The target is PqqD, a pyrroloquinoline quinone biosynthesis protein from candidate division MSBL1, or possibly one domain of it: MELSKHAKVRMEKFGAVIFDTLKEDVFTTNEQGAEIVQLLQNGKSQREIIEELTNRYDENHDDIASDVNNFLDELAEKEILVGVE

The starting design is a helical minibinder of 93 residues: GIRKILREFLEKYFYEDDVEKLDKEFEKLLKKIKKEIKIGSEPNLEALKSLAILLNYIEKNYPLPEDKRQFFIESVKEINELVKKIEKQEANQ

In silico complex, binder last:
Amino acid sequence: MELSKHAKVRMEKFGAVIFDTLKEDVFTTNEQGAEIVQLLQNGKSQREIIEELTNRYDENHDDIASDVNNFLDELAEKEILVGVE
Amino acid sequence: GIRKILREFLEKYFYEDDVEKLDKEFEKLLKKIKKEIKIGSEPNLEALKSLAILLNYIEKNYPLPEDKRQFFIESVKEINELVKKIEKQEANQ
């Protein structure tokens, strides 16, 4: 899975703005979503993202996995994330 | 049209890192959008929704002077009213 080649991302301190240059759609997210997007830009898998965030925040693994899964599903639904089954 | 205005702004937004320099670009964006709405150009619903999302995000998170924050709030209200009007028309089809 990877970000669409049409997705342009601007990182902010408070989150991120994602612009789909093909659909001309705008998606915004908070700081947690921006971290996930940054890890996707660095070529991380879903499993690696969950592991990194679990270590970073010292929170319940299942809660982080659920949040990551839901966010990635939302990005896939919007076609910002591609290569997802 | 509004879609072109949004694209032009986002290209500047992605290029410029200094929020204070973007302040004038935000004002120009809002003025262009209000002009397009006033002229009655047929709006692209998806572009209007995207614009409202962006402007609301900026208004809530950017450190804007209060008078410019109010300008954003008023402009978002105008756009949301237009979106609601268009959605109501499409729902009745």
């Amino acid at each position: 899975m990877e970000l669409s080649k049409h997705a342009k991302v601007r990182m902010e301190k408070f989150g991120a703005v994602i612009f789909d240059t093909l659909k001309e759609d705008v998606f915004t997210t908070n700081e947690q979503g921006a971290e996930i997007v940054q890890l996707l830009q660095n070529g991380k898998s879903q499993r690696e993202i969950i592991e990194e965030l679990t270590n970073r925040y010292d929170e319940n693994h299942d809660d982080i996995a659920s949040d990551v899964n839901n966010f990635l599903d939302e990005l896939a639904e919007k076609e910002i994330l591609v290569g997802v089954e | 049209g509004i879609r072109k205005i949004l694209r032009e702004f986002l290209e500047k937004y992605f290029y410029e890192d200094d929020v204070e320099k973007l302040d004038k670009e935000f004002e120009k964006l809002l003025k262009k959008i209000k002009k397009e709405i006033k002229i009655g150009s047929e709006p692209n619903l998806e572009a209007l929704k995207s614009l409202a999302i962006l402007l609301n995000y900026i208004e809530k998170n950017y450190p804007l002077p209060e008078d410019k924050r109010q300008f954003f709030i008023e402009s978002v209200k105008e756009i949301n009213e237009l979106v609601k009007k268009i959605e109501k028309q499409e729902a009745n089809q």

The site lies mostly on the target's strands, across K8, V9, R10, E12, G15, A16, V17, F19, E24, D25, V26, T28 and T29, with F14 and K23 in loops. It mixes hydrophobic surface with charged side chains and exposed backbone. All structures and binding changes described here come from a computer model that evaluates predicted interfaces, and none is measured.

The binder's first helix forms salt bridges to target E24 through R3 and R7, and lays L10, Y13 and F14 over the area around target R10, V17 and F19. From the following loop, binder E16 and D17 engage target R10. The third helix brings S50, L54, Y57 and N61 to a stretch running from target V26 to target F14, and binder Y62 reaches target E12. Each round makes substitutions in the parent, meaning the best design so far, and is judged against it.

The first round combines L6→K and Y13→L, and predicted affinity falls. In the parent, binder L6 has no stable contact, while Y13 rests on target R10 and V17 and hydrogen-bonds to E12 and, through its backbone, to R10. The variant cannot be placed reliably on the target. Leucine lacks tyrosine's ring and hydroxyl, and lysine adds a charge, so either substitution could be responsible.

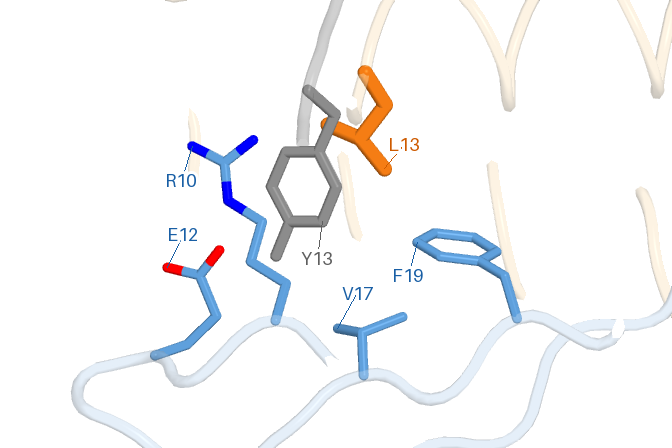
Y13→L beside target R10, E12, V17 and F19, with the old side chain in gray, the new one in orange and the target's residues in blue. Only one of the repeated predictions is pictured each time, with dashes for its possible hydrogen bonds; only those that persist from model to model count as bonds in the text.

With R7→H and Y13→W together, computed binding holds about level, and the parent stays. Binder H7 trades the salt bridge to target E24 for a hydrogen bond and touches both E24 and F19. W13 retains the contacts with target R10 and V17 but gives up the bond to E12. Binder L54 also leaves target V17, and Y57 loses its bond to the backbone of target A16. Another aromatic ring seems acceptable at position 13, although opposing effects of the substitutions could be cancelling.

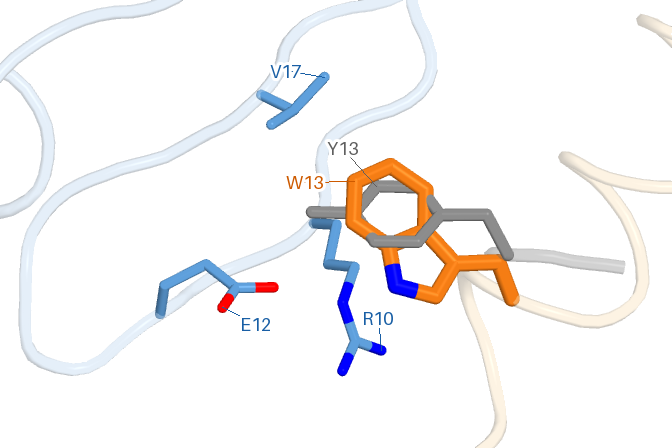
Y13→W with target R10, E12 and V17.

Next comes I53→T, which brings a large predicted gain. On the third helix, binder I53 only grazes target V26 and T28, whereas T53 settles against T28. New contacts appear along the first helix too: R3 bonds to the backbone of target E24, L6 meets target V26, and Y15 bonds to target K8. Threonine is branched like isoleucine but smaller and more polar, and it may let the binder seat more closely. This variant becomes the parent.

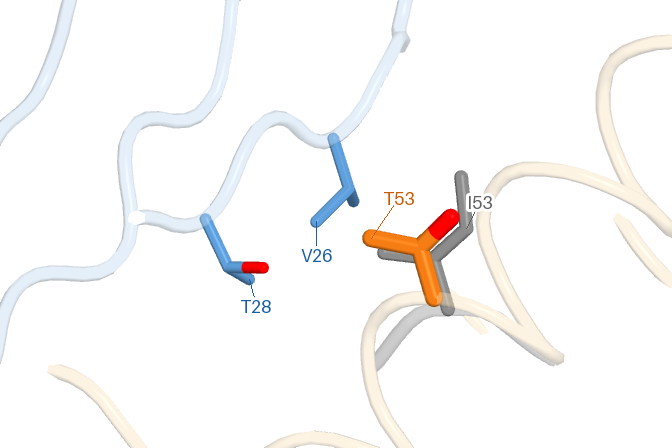
I53→T with target V26 and T28.

Pairing F14→D with Y62→W makes the modelled interface deteriorate sharply. The parent's F14 spreads over target K8, V9, R10, V17 and F19, and its Y62 hydrogen-bonds to target E12 while lying against E12 and the target's own F14. No dependable bound structure emerges for the variant. Aspartate may look suited to a lysine and an arginine, but it cannot cover their hydrocarbon stems or the hydrophobic residues nearby. Tryptophan also removes the hydroxyl at 62, so the cause remains unassigned.

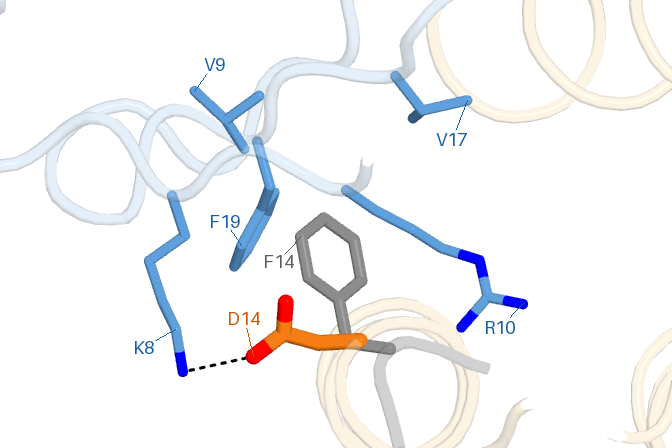
F14→D among target K8, V9, R10, V17 and F19.

Y57→F alone comes out far behind in the prediction. Binder Y57 lies across target F14, G15, A16, V17 and T28, with hydrogen bonds to E12 and the backbone of A16. With phenylalanine there, the model finds no convincing way to dock the binder. The residues differ only by a hydroxyl, which suggests that polar bonding holds this ring in place on the target.

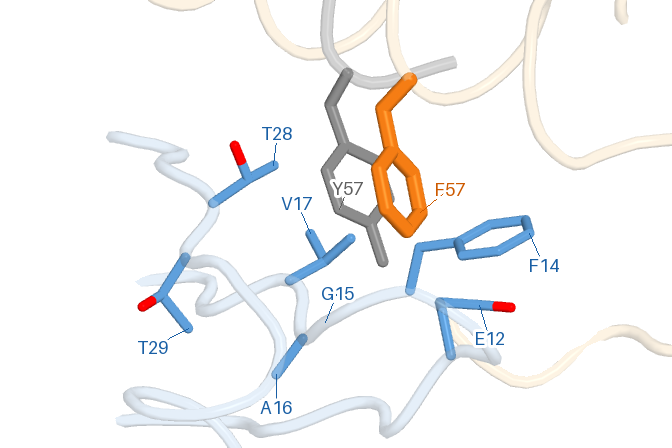
Y57→F with target E12, F14, G15, A16, V17, T28 and T29.

The following round makes F14→H and L22→M, and computed binding goes down steeply. Binder L22, on the second helix, only brushes target R10, while binder F14 has the broad footprint already described. The variant's placement is too uncertain to read contacts from. Histidine is aromatic but smaller and more polar than phenylalanine, so it plausibly covers this patch less well, though methionine may contribute to the result.

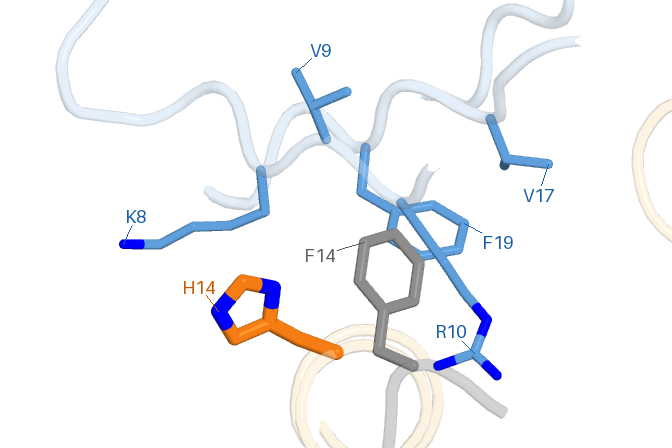
F14→H with target K8, V9, R10, V17 and F19.

A large predicted loss follows from L6→F combined with Y57→F. Binder F6 sits on target V26, as leucine does. F57 still covers target F14, G15, V17 and T28, but the hydrogen bonds to E12 and A16 are gone. Along the first helix some contacts form, such as R7 against target E24, while Y13 lets go of target R10. Since Y57→F is enough on its own to cause such a loss, this round says little about position 6.

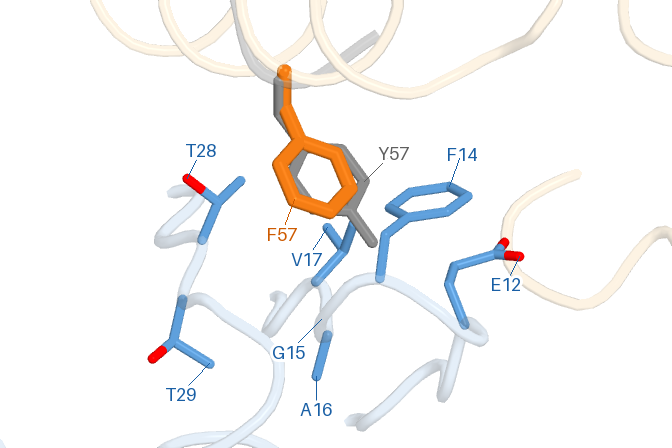
Y57→F, from the variant that also carries L6→F, with target E12, F14, A16, V17 and T28.

Under L10→S, predicted affinity falls a long way. The parent's L10 rests on the ring of target F19, and the serine variant yields no trustworthy complex. Serine is short and polar, so it probably leaves that ring uncovered. A residue with a modest footprint can evidently matter a great deal to the model.

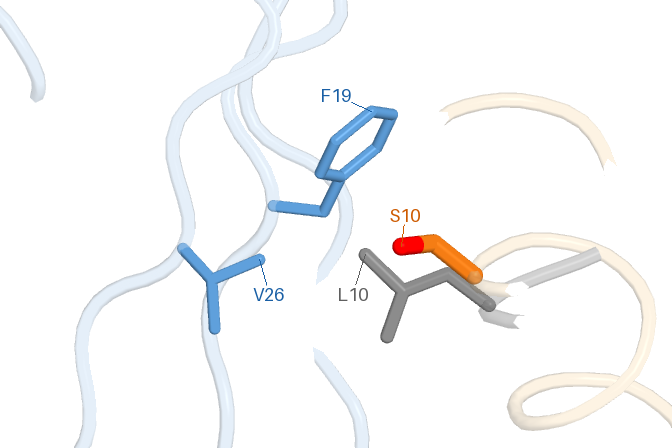
L10→S near target F19 and V26.

E16→D and N61→I, made together, send computed binding far down. Binder E16 holds target R10 through a backbone hydrogen bond, and binder N61 leans on target F14. The model cannot settle on a binding mode for the variant. Aspartate has the same backbone atoms and isoleucine could in principle suit an aromatic partner, so the contacts do not explain the result.

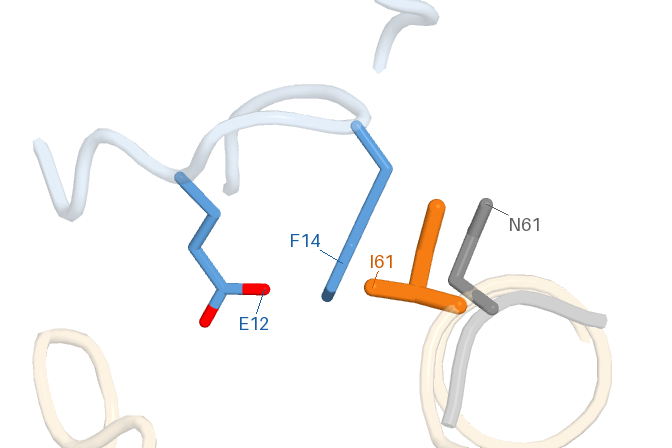
N61→I near target E12 and F14, with the variant laid onto the earlier design's pose.

When L10→P is introduced, the modelled interface deteriorates severely. The leucine that meets target F19 is gone, and no reliable bound arrangement is found. Proline lacks a backbone NH and tends to break helices, so it probably both removes the hydrophobic cover and distorts the first helix, which carries much of the interface.

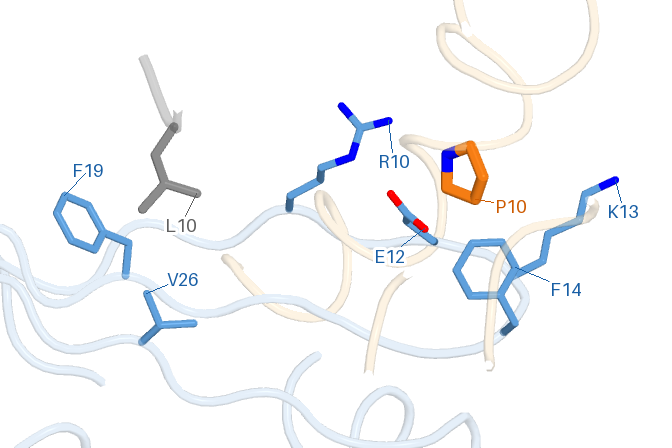
L10→P with target R10, F19 and V26 among the residues drawn, the variant laid onto the earlier design's pose.

The substitution E46→K comes out behind in the prediction. On the third helix, binder E46 sits near target D25, a pairing of like charges. K46 turns this into a salt bridge, and also lies against target K23 and bonds to its backbone. Binder S50 and T53 add contacts, while R3 loses its bond to the backbone of target E24, L6 leaves target V26, and Y15 no longer lies against target K8. The local chemistry looks favorable, and the contacts give no clear reason for the loss. An added salt bridge does not guarantee a better modelled interface.

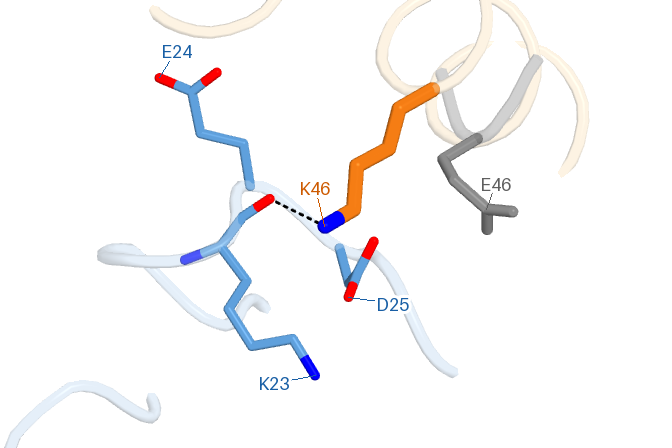
E46→K with target K23, E24 and D25.

With L10→I and E46→Q, predicted affinity rises. Binder I10 keeps a hydrophobic side chain on target F19, and neutral Q46 hydrogen-bonds to target D25. Around them, binder L6 moves from target V26 to F19, R7 lies against target E24, and S50 takes up a bond to the E24 backbone as R3 releases its own. Binder T53 loses touch with target T28. Relief of charge repulsion may help, but lysine relieves it too, and neither substitution is tested alone. Both join I53→T in the new parent.

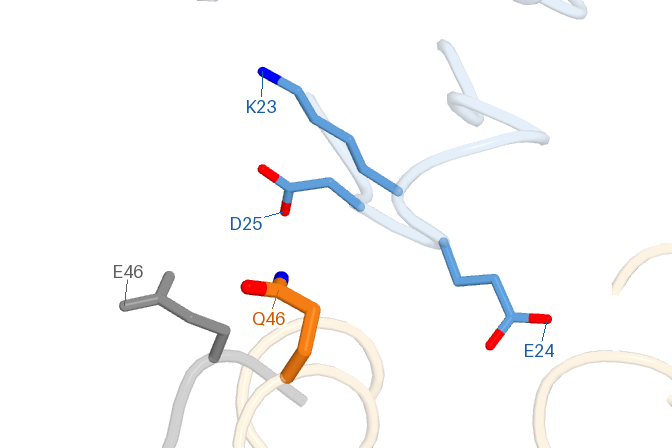
E46→Q with target K23, E24 and D25.

The pair R3→Q and L54→M produces a large predicted loss. Binder Q3 still touches target E24, but with a hydrogen bond in place of the salt bridge. M54 abandons target V17 and only skims V26. Binder L6 also comes off target F19, and S50 loses its bond to the backbone of target V26. Both helices appear to loosen, and the effects of the substitutions cannot be separated.

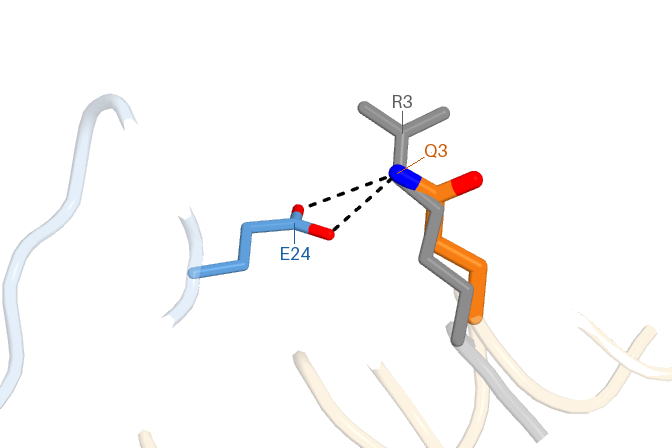
R3→Q beside target E24.

Computed binding goes down heavily with R3→N by itself. Where arginine lies along target E24 and pairs with its charge, the shorter, neutral asparagine makes no lasting contact. Binder L6 and R7 lose their packing on target F19 and E24 respectively, and Y57 loses its bond to target E12. Together with the glutamine variant, this suggests that a long, positive side chain at position 3 anchors this end of the helix.

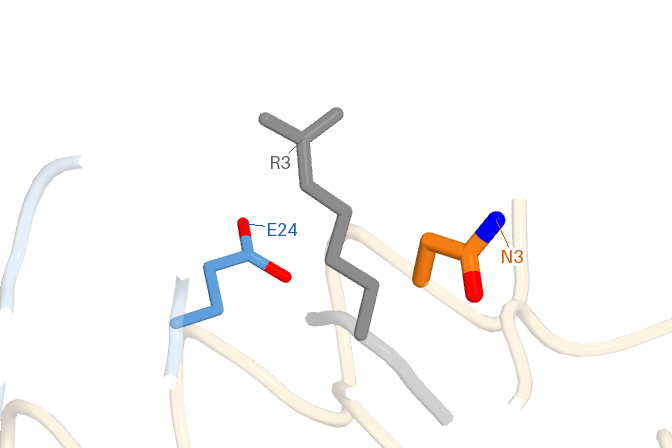
R3→N beside target E24.

Y57→F, now made in the parent carrying I10, Q46 and T53, again leaves the design far behind in the prediction. Here binder Y57 hydrogen-bonds to target E12 and covers E12, F14, A16, V17 and T28, and the variant has no well-defined placement. This parent already lacks the bond to the backbone of target A16, which points to E12 as the hydroxyl's more important partner.

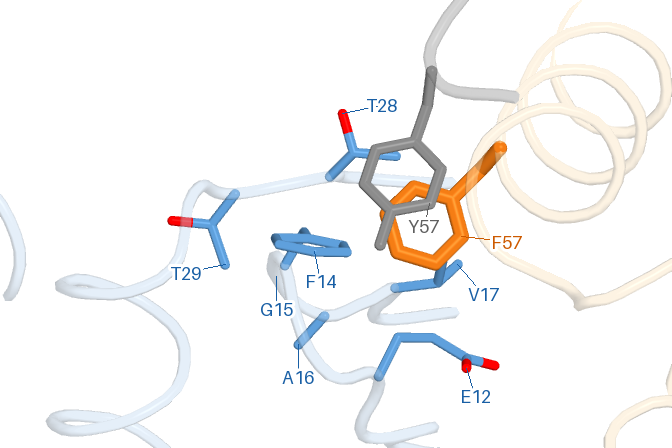
Y57→F with target E12, F14, A16, V17 and T28 among the surrounding residues.

With V19→H on the second helix, the modelled interface deteriorates. Binder V19 makes no consistent contact with the target, and H19 only just reaches target E12. Meanwhile binder Y57 loses its bond to E12, and Y15 parts from target K8. The bulkier histidine may disturb its neighbors while offering little in return.

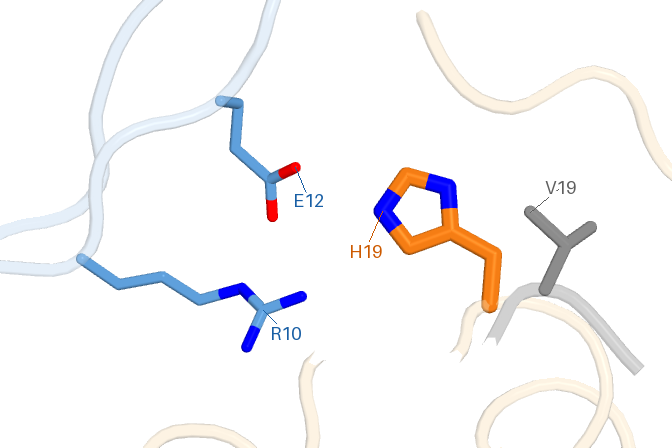
V19→H near target R10 and E12.

The best design overall carries L10→I, E46→Q and I53→T, and comes out far ahead of the start in the prediction, with a confidently modelled interface: GIRKILREFIEKYFYEDDVEKLDKEFEKLLKKIKKEIKIGSEPNLQALKSLATLLNYIEKNYPLPEDKRQFFIESVKEINELVKKIEKQEANQ

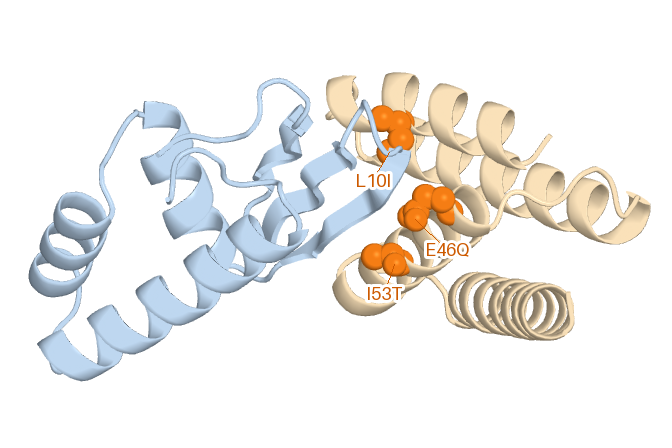
The whole final complex, with the target in pale blue, the binder in pale orange and the side chains that differ from the start as orange spheres.

For this target, the predictions favor hydrophobic cover on the strands, held in place by specific polar contacts. The clearest preferences are for tyrosine at binder position 57, bonding to target E12, leucine or isoleucine at 10, against target F19, and arginine at 3, paired with target E24. Threonine is preferred to isoleucine at 53, near target V26 and T28. Paired substitutions give weaker support for phenylalanine at 14, over target K8 to R10, V17 and F19, for an aromatic ring at 13, and for neutral glutamine at 46, facing target D25. Binder L54 on target V17 and Y62 on target E12 are reasonable to keep, though neither is tested alone.

The predictions argue against removing the hydroxyl at 57, placing serine or proline at 10, and putting a short, neutral residue at 3. They also disfavor histidine at 19 and probably polar residues at 14, as well as lysine at 46, despite the salt bridge it offers.